Biochemist: The target is an archaeal copper-binding protein, with this sequence: MKKAAILLALLFLASCAEELPPSPPAPGETTPVQTGQLTEVTIEGFAFNPPVVTIRAGESVRFKNLDRVTHTATGDSFDTGPLASGESKEITFDTPGTYDYICTPHPNMKGKIVVQ

The starting binder is a nanobody: QVQLVESGGRLVQTGGSLRLSCAASGDTSGARWMGWFRQAPGKEREFVAAIIFRLGRIYYADSVAGRFTISRDNAKNTVALQMNSLKPEDTAIYYCAAVSRNPGGEFIPYWGQGTQVTVSS

Predicted starting complex, target first:
């Protein structure tokens, strides 16, 4: 017993092979025409893909669950709530900062949103 | 740094009720949530319920939603799991878990030793 739950968590960590990253956003040097630009983080293989994203204040992240089990993205100040297979939730980040988060049912699944 | 002690596990009949308790001690200042996981013989540890402290949100696994209720006593740094309408499938070792944030900003899980719940037919 004493290793089964630990093995599950370790297996998720060991399988955090990166998906092909999405293209970085184009440099937004001009005054934004559209605030709230949308970046997607997929949840697949018990991992957030990509595990780190950078967005600007006022932009949003869509968390989309591609696994068969329910996941969340839960941080200190935001939470998608439960996402069943195929579900998604958009979270808007208005304040610059670093927003670390986990999946509550699977706390070894970790991610970060950097808001500039 | 965080120590978790579960209590309340015992043998109950199908349809019965049971209340588990978990007390956290040590350096609890970084704690972000507490919750329950369970592990049946020969199976992987699975999520049961959690309270997210700063957001005040509560999550349940689908298999226990509507039957189990998690609650927190902030004054005692204790969470409880009220389990109603128990089924043989609920037989497991129930582990208290906490997640704290370390000085580097990383979320770190902690686990209790577990308390046995057995639901007889």
């Amino acid at each position: 017993m004493k290793k089964a739950a630990i093995l599950l968590a370790l297996l998720f960590l060991a399988s955090c092979a990166e998906e092909l990253p999405p293209s970085p956003p184009a440099p937004g040097e001009t005054t934004p025409v559209q605030t709230g630009q949308l970046t997607e983080v997929t949840i697949e293989g018990f991992a957030f893909n990509p595990p780190v994203v950078t967005i600007r204040a006022g932009e949003s992240v869509r968390f989309k669950n591609l696994d068969r089990v329910t996941h969340t993205a839960t941080g200190d100040s935001f939470d998608t709530g439960p996402l069943a297979s195929g579900e998604s939730k958009e979270i808007t980040f208005d304040t610059p900062g670093t927003y670390d988060y986990i999946c509550t049912p699977h706390p070894n699944m970790k991610g970060k949103i950097v808001v500039q | 740094q965080v120590q978790l002690v579960e209590s309340g596990g015992r043998l109950v009949q199908t349809g019965g009720s049971l209340r588990l308790s978990c007390a956290a001690s040590g350096d609890t200042s970084g704690a972000r949530w507490m919750g329950w996981f369970r592990q049946a013989p020969g199976k992987e540890r699975e999520f049961v319920a959690a309270i997210i402290f700063r957001l005040g949100r509560i999550y349940y696994a689908d298999s226990v939603a509507g039957r189990f209720t998690i609650s927190r006593d902030n004054a005692k740094n204790t969470v409880a799991l009220q389990m109603n309408s128990l089924k043989p499938e609920d037989t497991a070792i129930y582990y208290c878990a906490a997640v704290s944030r370390n000085p580097g900003g990383e979320f770190i899980p902690y686990w209790g030793q577990g308390t046995q719940v057995t639901v007889s037919s």

All structures and binding effects here are computed predictions, not experimental measurements.

Numbering sequentially along each chain, what happens when the binder's Arg54, in CDR2, changes to Tyr?

Structural biologist: Predicted binding is essentially unchanged, so the starting design remains the incumbent, our best so far. Arginine forms a salt bridge with the target's Asp76, whereas tyrosine rests against Asp76 and Ser77. The pose shifts, and the binder's Leu55 leaves Ser77. These gains and losses may cancel.

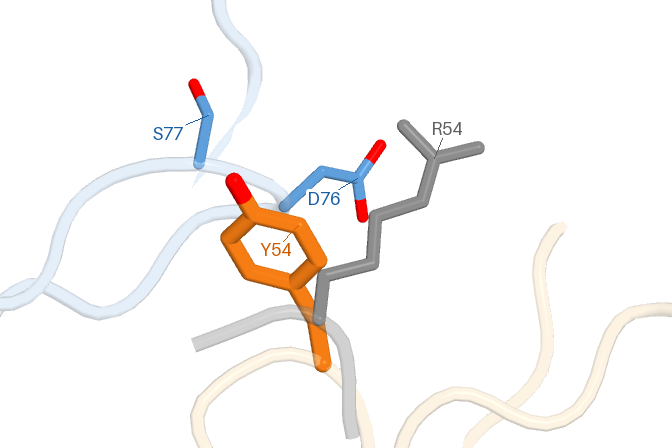
Arg54 to Tyr, with the old side chain in gray, the new one in orange and target residues Asp76 and Ser77 in blue. Throughout, dashed lines are the polar contacts of just the one model drawn; the text follows the consensus of the predictions, so the two can differ.

Biochemist: What about Gly30 to Ser in CDR1, together with Gly104 to Arg in CDR3?

Structural biologist: Predicted affinity rises, and this variant becomes the incumbent. Neither position touches the target consistently before or after, and the binder's Tyr59 loses contact with target Pro82. The contacts don't explain the gain, and neither mutation can take the credit alone.

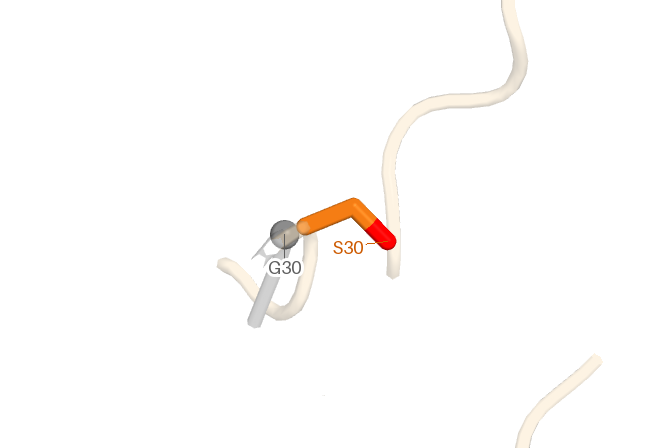
Gly30 to Ser, with no target residue near enough to show.

Biochemist: How does Ile52 to Phe, in CDR2, fare?

Structural biologist: It reduces predicted binding, so Ile52 stays. Isoleucine sits against the target's Thr74 and Thr104; phenylalanine keeps Thr74 but trades Thr104 for Gly75 and Ile102. Other contacts rearrange: binder Trp33 gains a hydrogen bond to the Thr104 backbone, while binder Phe47 loses that residue. The ring may be too bulky to fit without disturbing its neighbors.

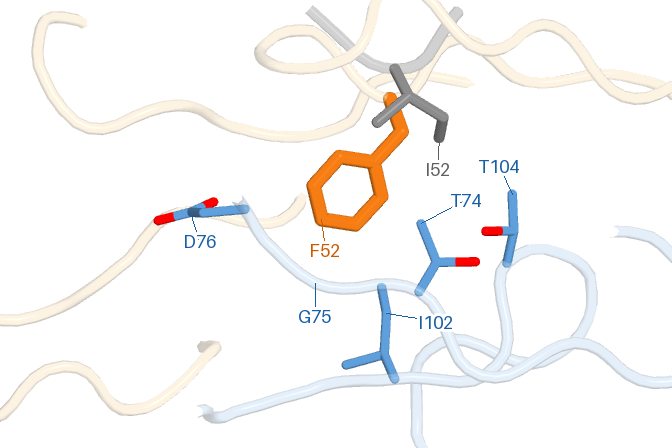
Ile52 to Phe, with target residues Thr74, Gly75, Asp76, Ile102 and Thr104.

Biochemist: And Trp33 to Met, in CDR1?

Structural biologist: Predicted binding is improved, and Met33 is carried forward. Tryptophan lies against the target's Ile102 and Pro107, while methionine meets Ile102 and Thr74. The binder's Phe107 also reaches target Asp76, although binder Arg54 loses its salt bridge there. A flexible hydrophobic chain may follow this surface better than a rigid indole.

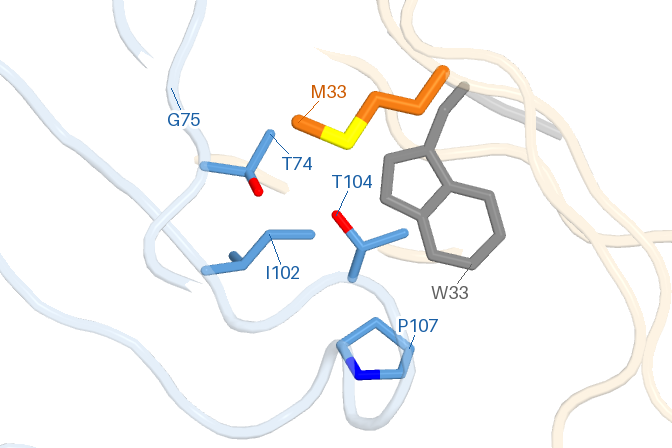
Trp33 to Met, with target residues Thr74, Gly75, Ile102, Thr104 and Pro107.

Biochemist: What does Pro109 to Asp do in CDR3?

Structural biologist: Predicted affinity stays about level, and the incumbent stands. Proline only grazes the target's Pro107, Asn108 and Lys110; aspartate makes a salt bridge with Lys110. Among other shifts, however, the binder's Phe107 loses its backbone hydrogen bond to that lysine, which may offset the new charge pair.

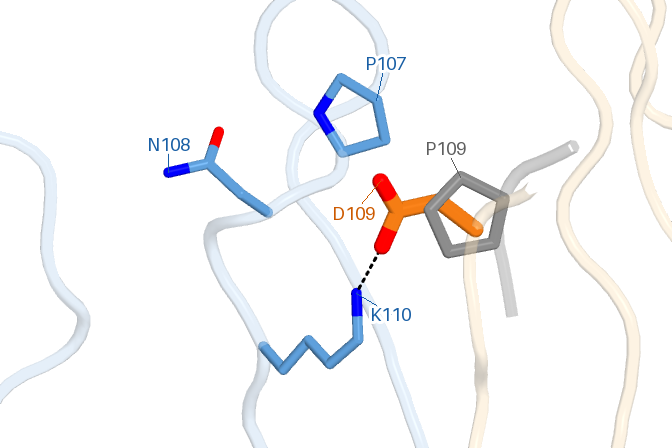
Pro109 to Asp, beside target residues Pro107, Asn108 and Lys110.

Biochemist: Suppose Arg54 to Tyr is made again, on the present incumbent?

Structural biologist: This time predicted affinity falls, so Arg54 is kept. Arginine still leans on the target's Asp76, even without a salt bridge, but tyrosine hardly reaches it and doesn't pick up Ser77 as it did before. The effect of a mutation apparently depends on the rest of the binder.

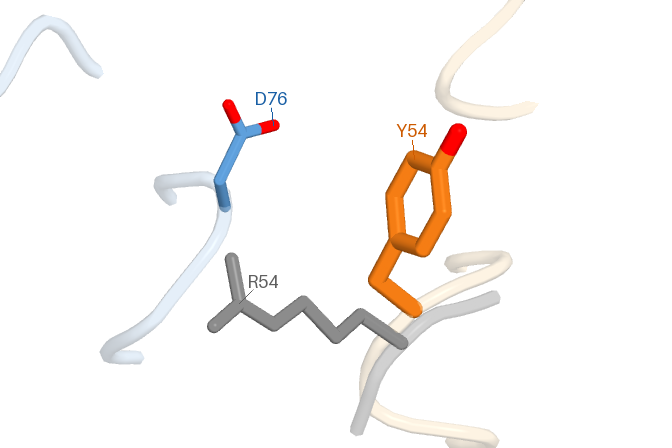
Arg54 to Tyr, beside the target's Asp76.

Biochemist: What about its CDR2 neighbor, Leu55 to Ala?

Structural biologist: Predicted binding is reduced, and leucine stays. It spans Ser77, Phe78 and Asp79 in a target loop, whereas alanine makes no lasting contact. A methyl group is probably too short to cover that stretch.

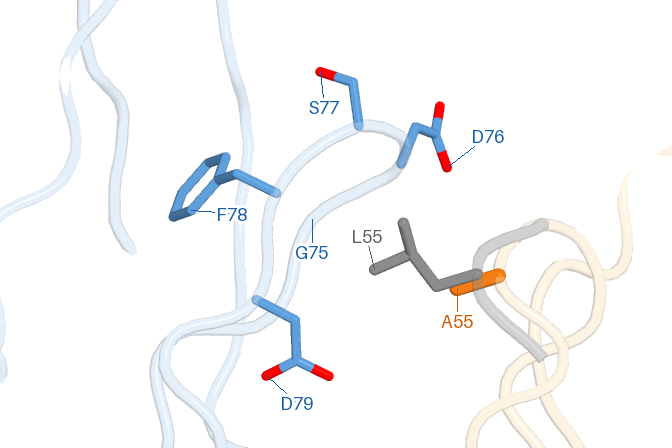
Leu55 to Ala, with the target segment from Gly75 to Asp79.

Biochemist: How does Val99 to Thr, in CDR3, turn out?

Structural biologist: Predicted affinity falls sharply, so the variant is dropped. Valine rests on Ile102, in a target strand, and threonine only brushes it. The two are similar in shape, but threonine swaps a methyl for a hydroxyl. A polar group may be costly beside this hydrophobic side chain, which offers it no hydrogen bond.

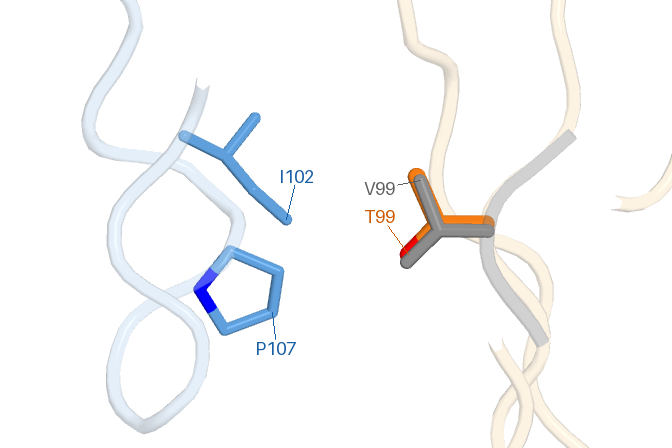
Val99 to Thr, with target residues Ile102 and Pro107.

Biochemist: And Ile52 to Thr combined with Val99 to Pro?

Structural biologist: Predicted binding is greatly reduced, and neither is kept. Thr52 gives up isoleucine's close fit against the target's Thr74 and Thr104, merely skimming Thr74 and Asp79. Pro99 still touches target Ile102. Elsewhere, binder Arg101 loses its salt bridge to target Asp76, and binder Phe107 loses contact there too. Lost hydrophobic bulk or proline's backbone constraint could be responsible; this variant can't separate them.

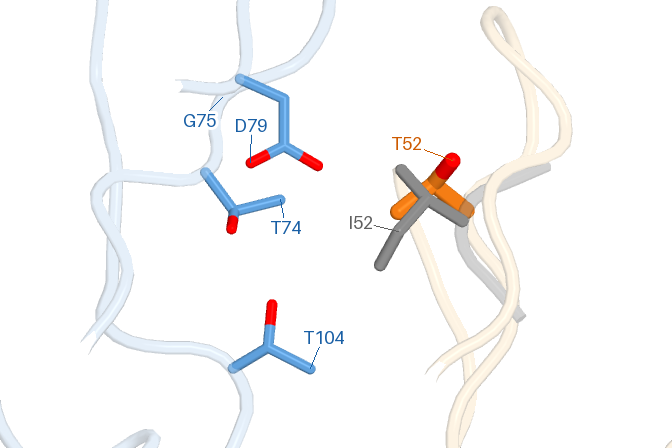
Ile52 to Thr, with target residues Thr74, Gly75, Asp79 and Thr104.

Biochemist: What comes of Tyr59 to Ser, in CDR2?

Structural biologist: Predicted binding is about unchanged, so the incumbent keeps tyrosine. Tyr59 contacts the target's Thr72, Asp79, Gly81 and Thr104, and hydrogen-bonds to Asp79 and the Gly81 backbone. Serine holds none of these. New contacts from binder Met33 to target Gly75 and binder Trp111 to target Pro107 might compensate, but a well-connected residue is evidently not always essential.

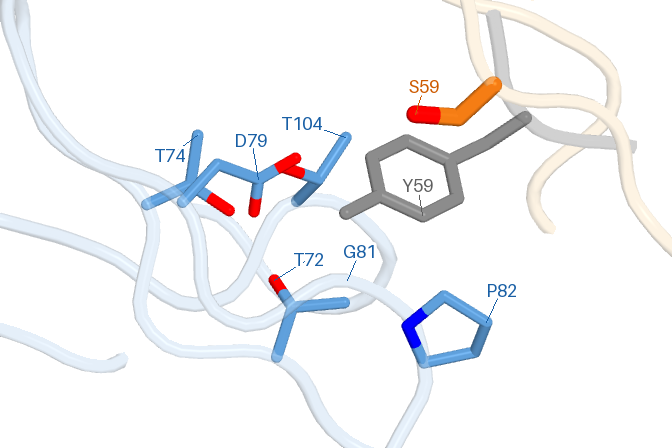
Tyr59 to Ser, with target residues including Thr72, Asp79, Gly81 and Thr104.

Biochemist: What if Arg57 to Lys, in CDR2, accompanies Val99 to Thr?

Structural biologist: The pair lowers predicted affinity and is discarded. Lysine preserves arginine's contact and salt bridge with the target's Asp79, and here Thr99 stays against target Ile102, so the contacts don't account for the loss. Threonine is a suspect, given its larger penalty alone, but lysine's own effect isn't isolated.

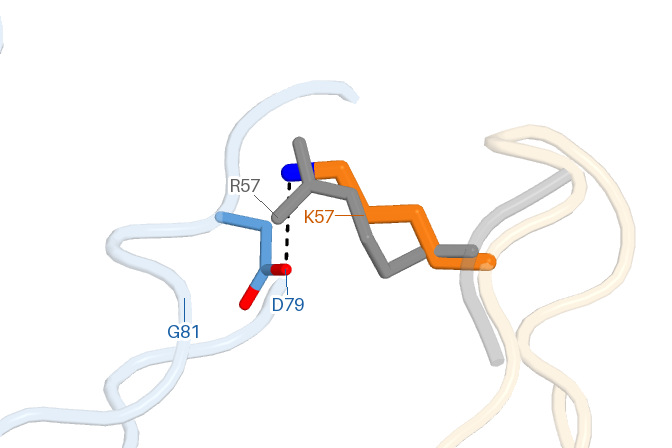
Arg57 to Lys, near target residues Asp79 and Gly81.

Biochemist: And Arg57 to Tyr by itself?

Structural biologist: Predicted binding is reduced, leaving Arg57 in place. Tyrosine still lies against the target's Asp79 but cannot form the salt bridge. That suggests the positive charge matters here, beyond simply filling the space.

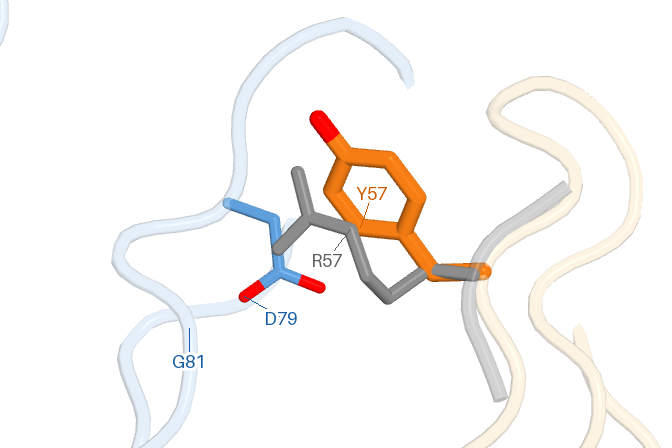
Arg57 to Tyr, near target residues Asp79 and Gly81.

Biochemist: How about Leu55 to Phe in CDR2, with Phe107 to Tyr in CDR3?

Structural biologist: Predicted affinity falls, and the incumbent holds. Phe55 keeps leucine's contacts and adds the target's Asp76. Tyr107 retains target Asp100, Tyr101 and Ile102, plus the backbone hydrogen bond to Lys110, but replaces packing against Gly75 and Asp76 with hydrogen bonds to Asp76's side chain and backbone. Those bonds may not repay the cost of shedding water, or Phe55 may fit poorly; either mutation could be the cause.

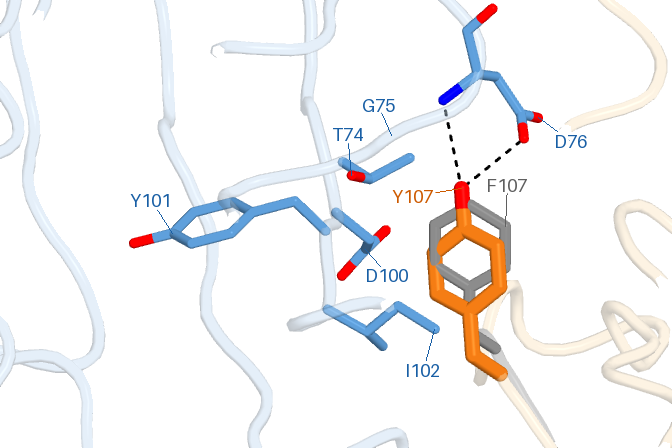
Phe107 to Tyr, with target residues including Gly75, Asp76, Asp100, Tyr101 and Ile102.

Biochemist: What does Arg101 to Pro do in CDR3?

Structural biologist: It leaves predicted binding roughly unchanged and isn't adopted. Arginine forms salt bridges with the target's Asp76 and Asp100, while proline has no stable contact, and binder Trp111 gains target Pro107. Perhaps those bridges contribute little overall, as is common when water competes for the charges.

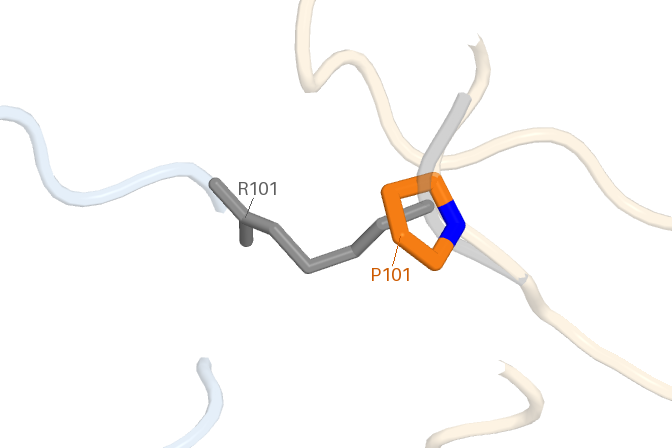
Arg101 to Pro, with the old binder overlaid on the new pose and no target residue close enough to show.

Biochemist: And Ile108 to Glu, also in CDR3?

Structural biologist: Predicted affinity rises, making this the incumbent. Isoleucine scarcely meets the target's Lys110, whereas glutamate forms a salt bridge with it. Unlike Asp109, it does so without costing binder Phe107 its backbone hydrogen bond, which may explain the difference. The binder's Met33 and Trp111 gain target Gly75 and Pro107, respectively, while its Leu55 and Val99 lose target Asp79 and Ile102.

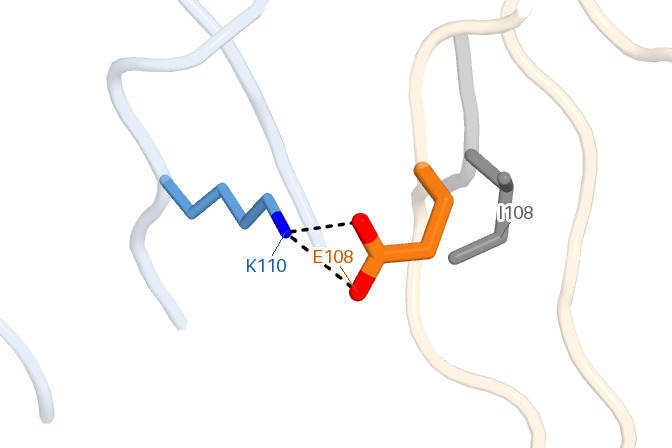
Ile108 to Glu, beside the target's Lys110.

Biochemist: What happens with Arg32 to Leu, in CDR1?

Structural biologist: Predicted binding is improved, and the mutation is kept. Arginine makes a salt bridge with the target's Asp76; leucine gives that up but nestles against Gly75, Asp76 and Ile102. Binder Val99 regains Ile102, and binder Met33 moves from target Thr74, Gly75 and Ile102 to Thr104. Nonpolar coverage of this patch seems to be worth more than the charge pair.

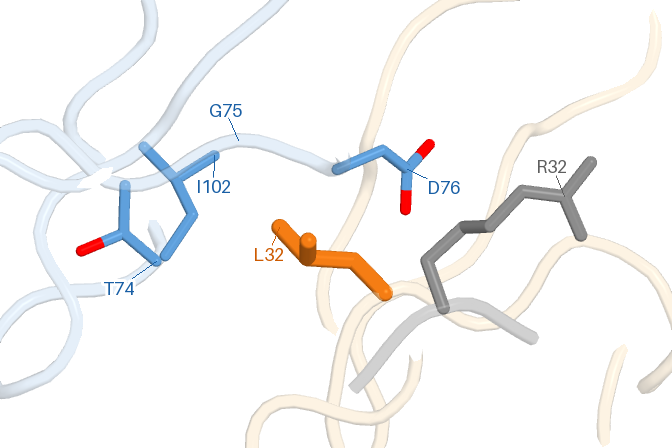
Arg32 to Leu, with target residues Thr74, Gly75, Asp76 and Ile102.

Biochemist: Which design is best overall?

Structural biologist: That last variant, which carries Gly30 to Ser, Arg32 to Leu, Trp33 to Met, Gly104 to Arg and Ile108 to Glu. Its predicted binding is greatly improved over the start, and its interface is modelled with confidence. Its sequence is: QVQLVESGGRLVQTGGSLRLSCAASGDTSSALMMGWFRQAPGKEREFVAAIIFRLGRIYYADSVAGRFTISRDNAKNTVALQMNSLKPEDTAIYYCAAVSRNPRGEFEPYWGQGTQVTVSS

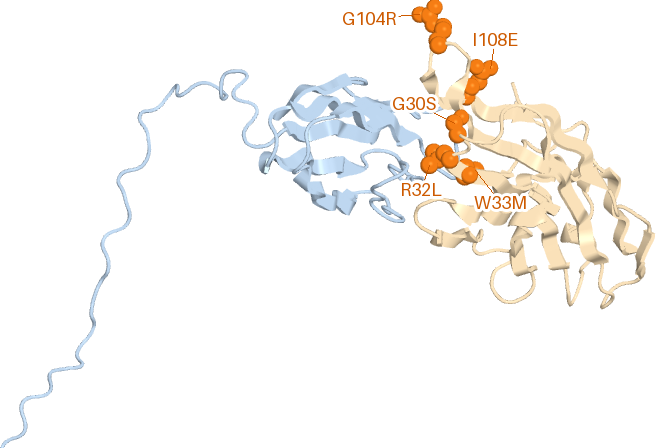
The final complex, with the target pale blue, the binder pale orange and side chains that differ from the start as orange spheres.

Biochemist: So what does this target want from a binder?

Structural biologist: The predictions favor well-fitting nonpolar side chains over the target's Thr74, Gly75, Ile102 and Thr104, supplied by the binder's Leu32, Met33, Ile52, Val99 and Phe107. Binder Leu55 and Arg54 cover the loop around target Asp76. Framework residues Phe37, Phe47 and Trp111 cover the area around target Pro105 and Pro107, though no variant tests them.

Charge is favored at particular sites: positive at binder position 57, facing target Asp79, and negative at 108, facing target Lys110, with Phe107's backbone hydrogen bond preserved. Salt bridges to target Asp76 appear dispensable, and the binder's Tyr59 and Arg101 tolerate the replacements tried.

In the binder, the predictions argue against a polar residue at 99, a bulky ring at 52, a very short side chain at 55, and tyrosine at 57 or, in the later background, 54. Adding contacts is no guarantee of higher predicted affinity, especially when existing ones are displaced.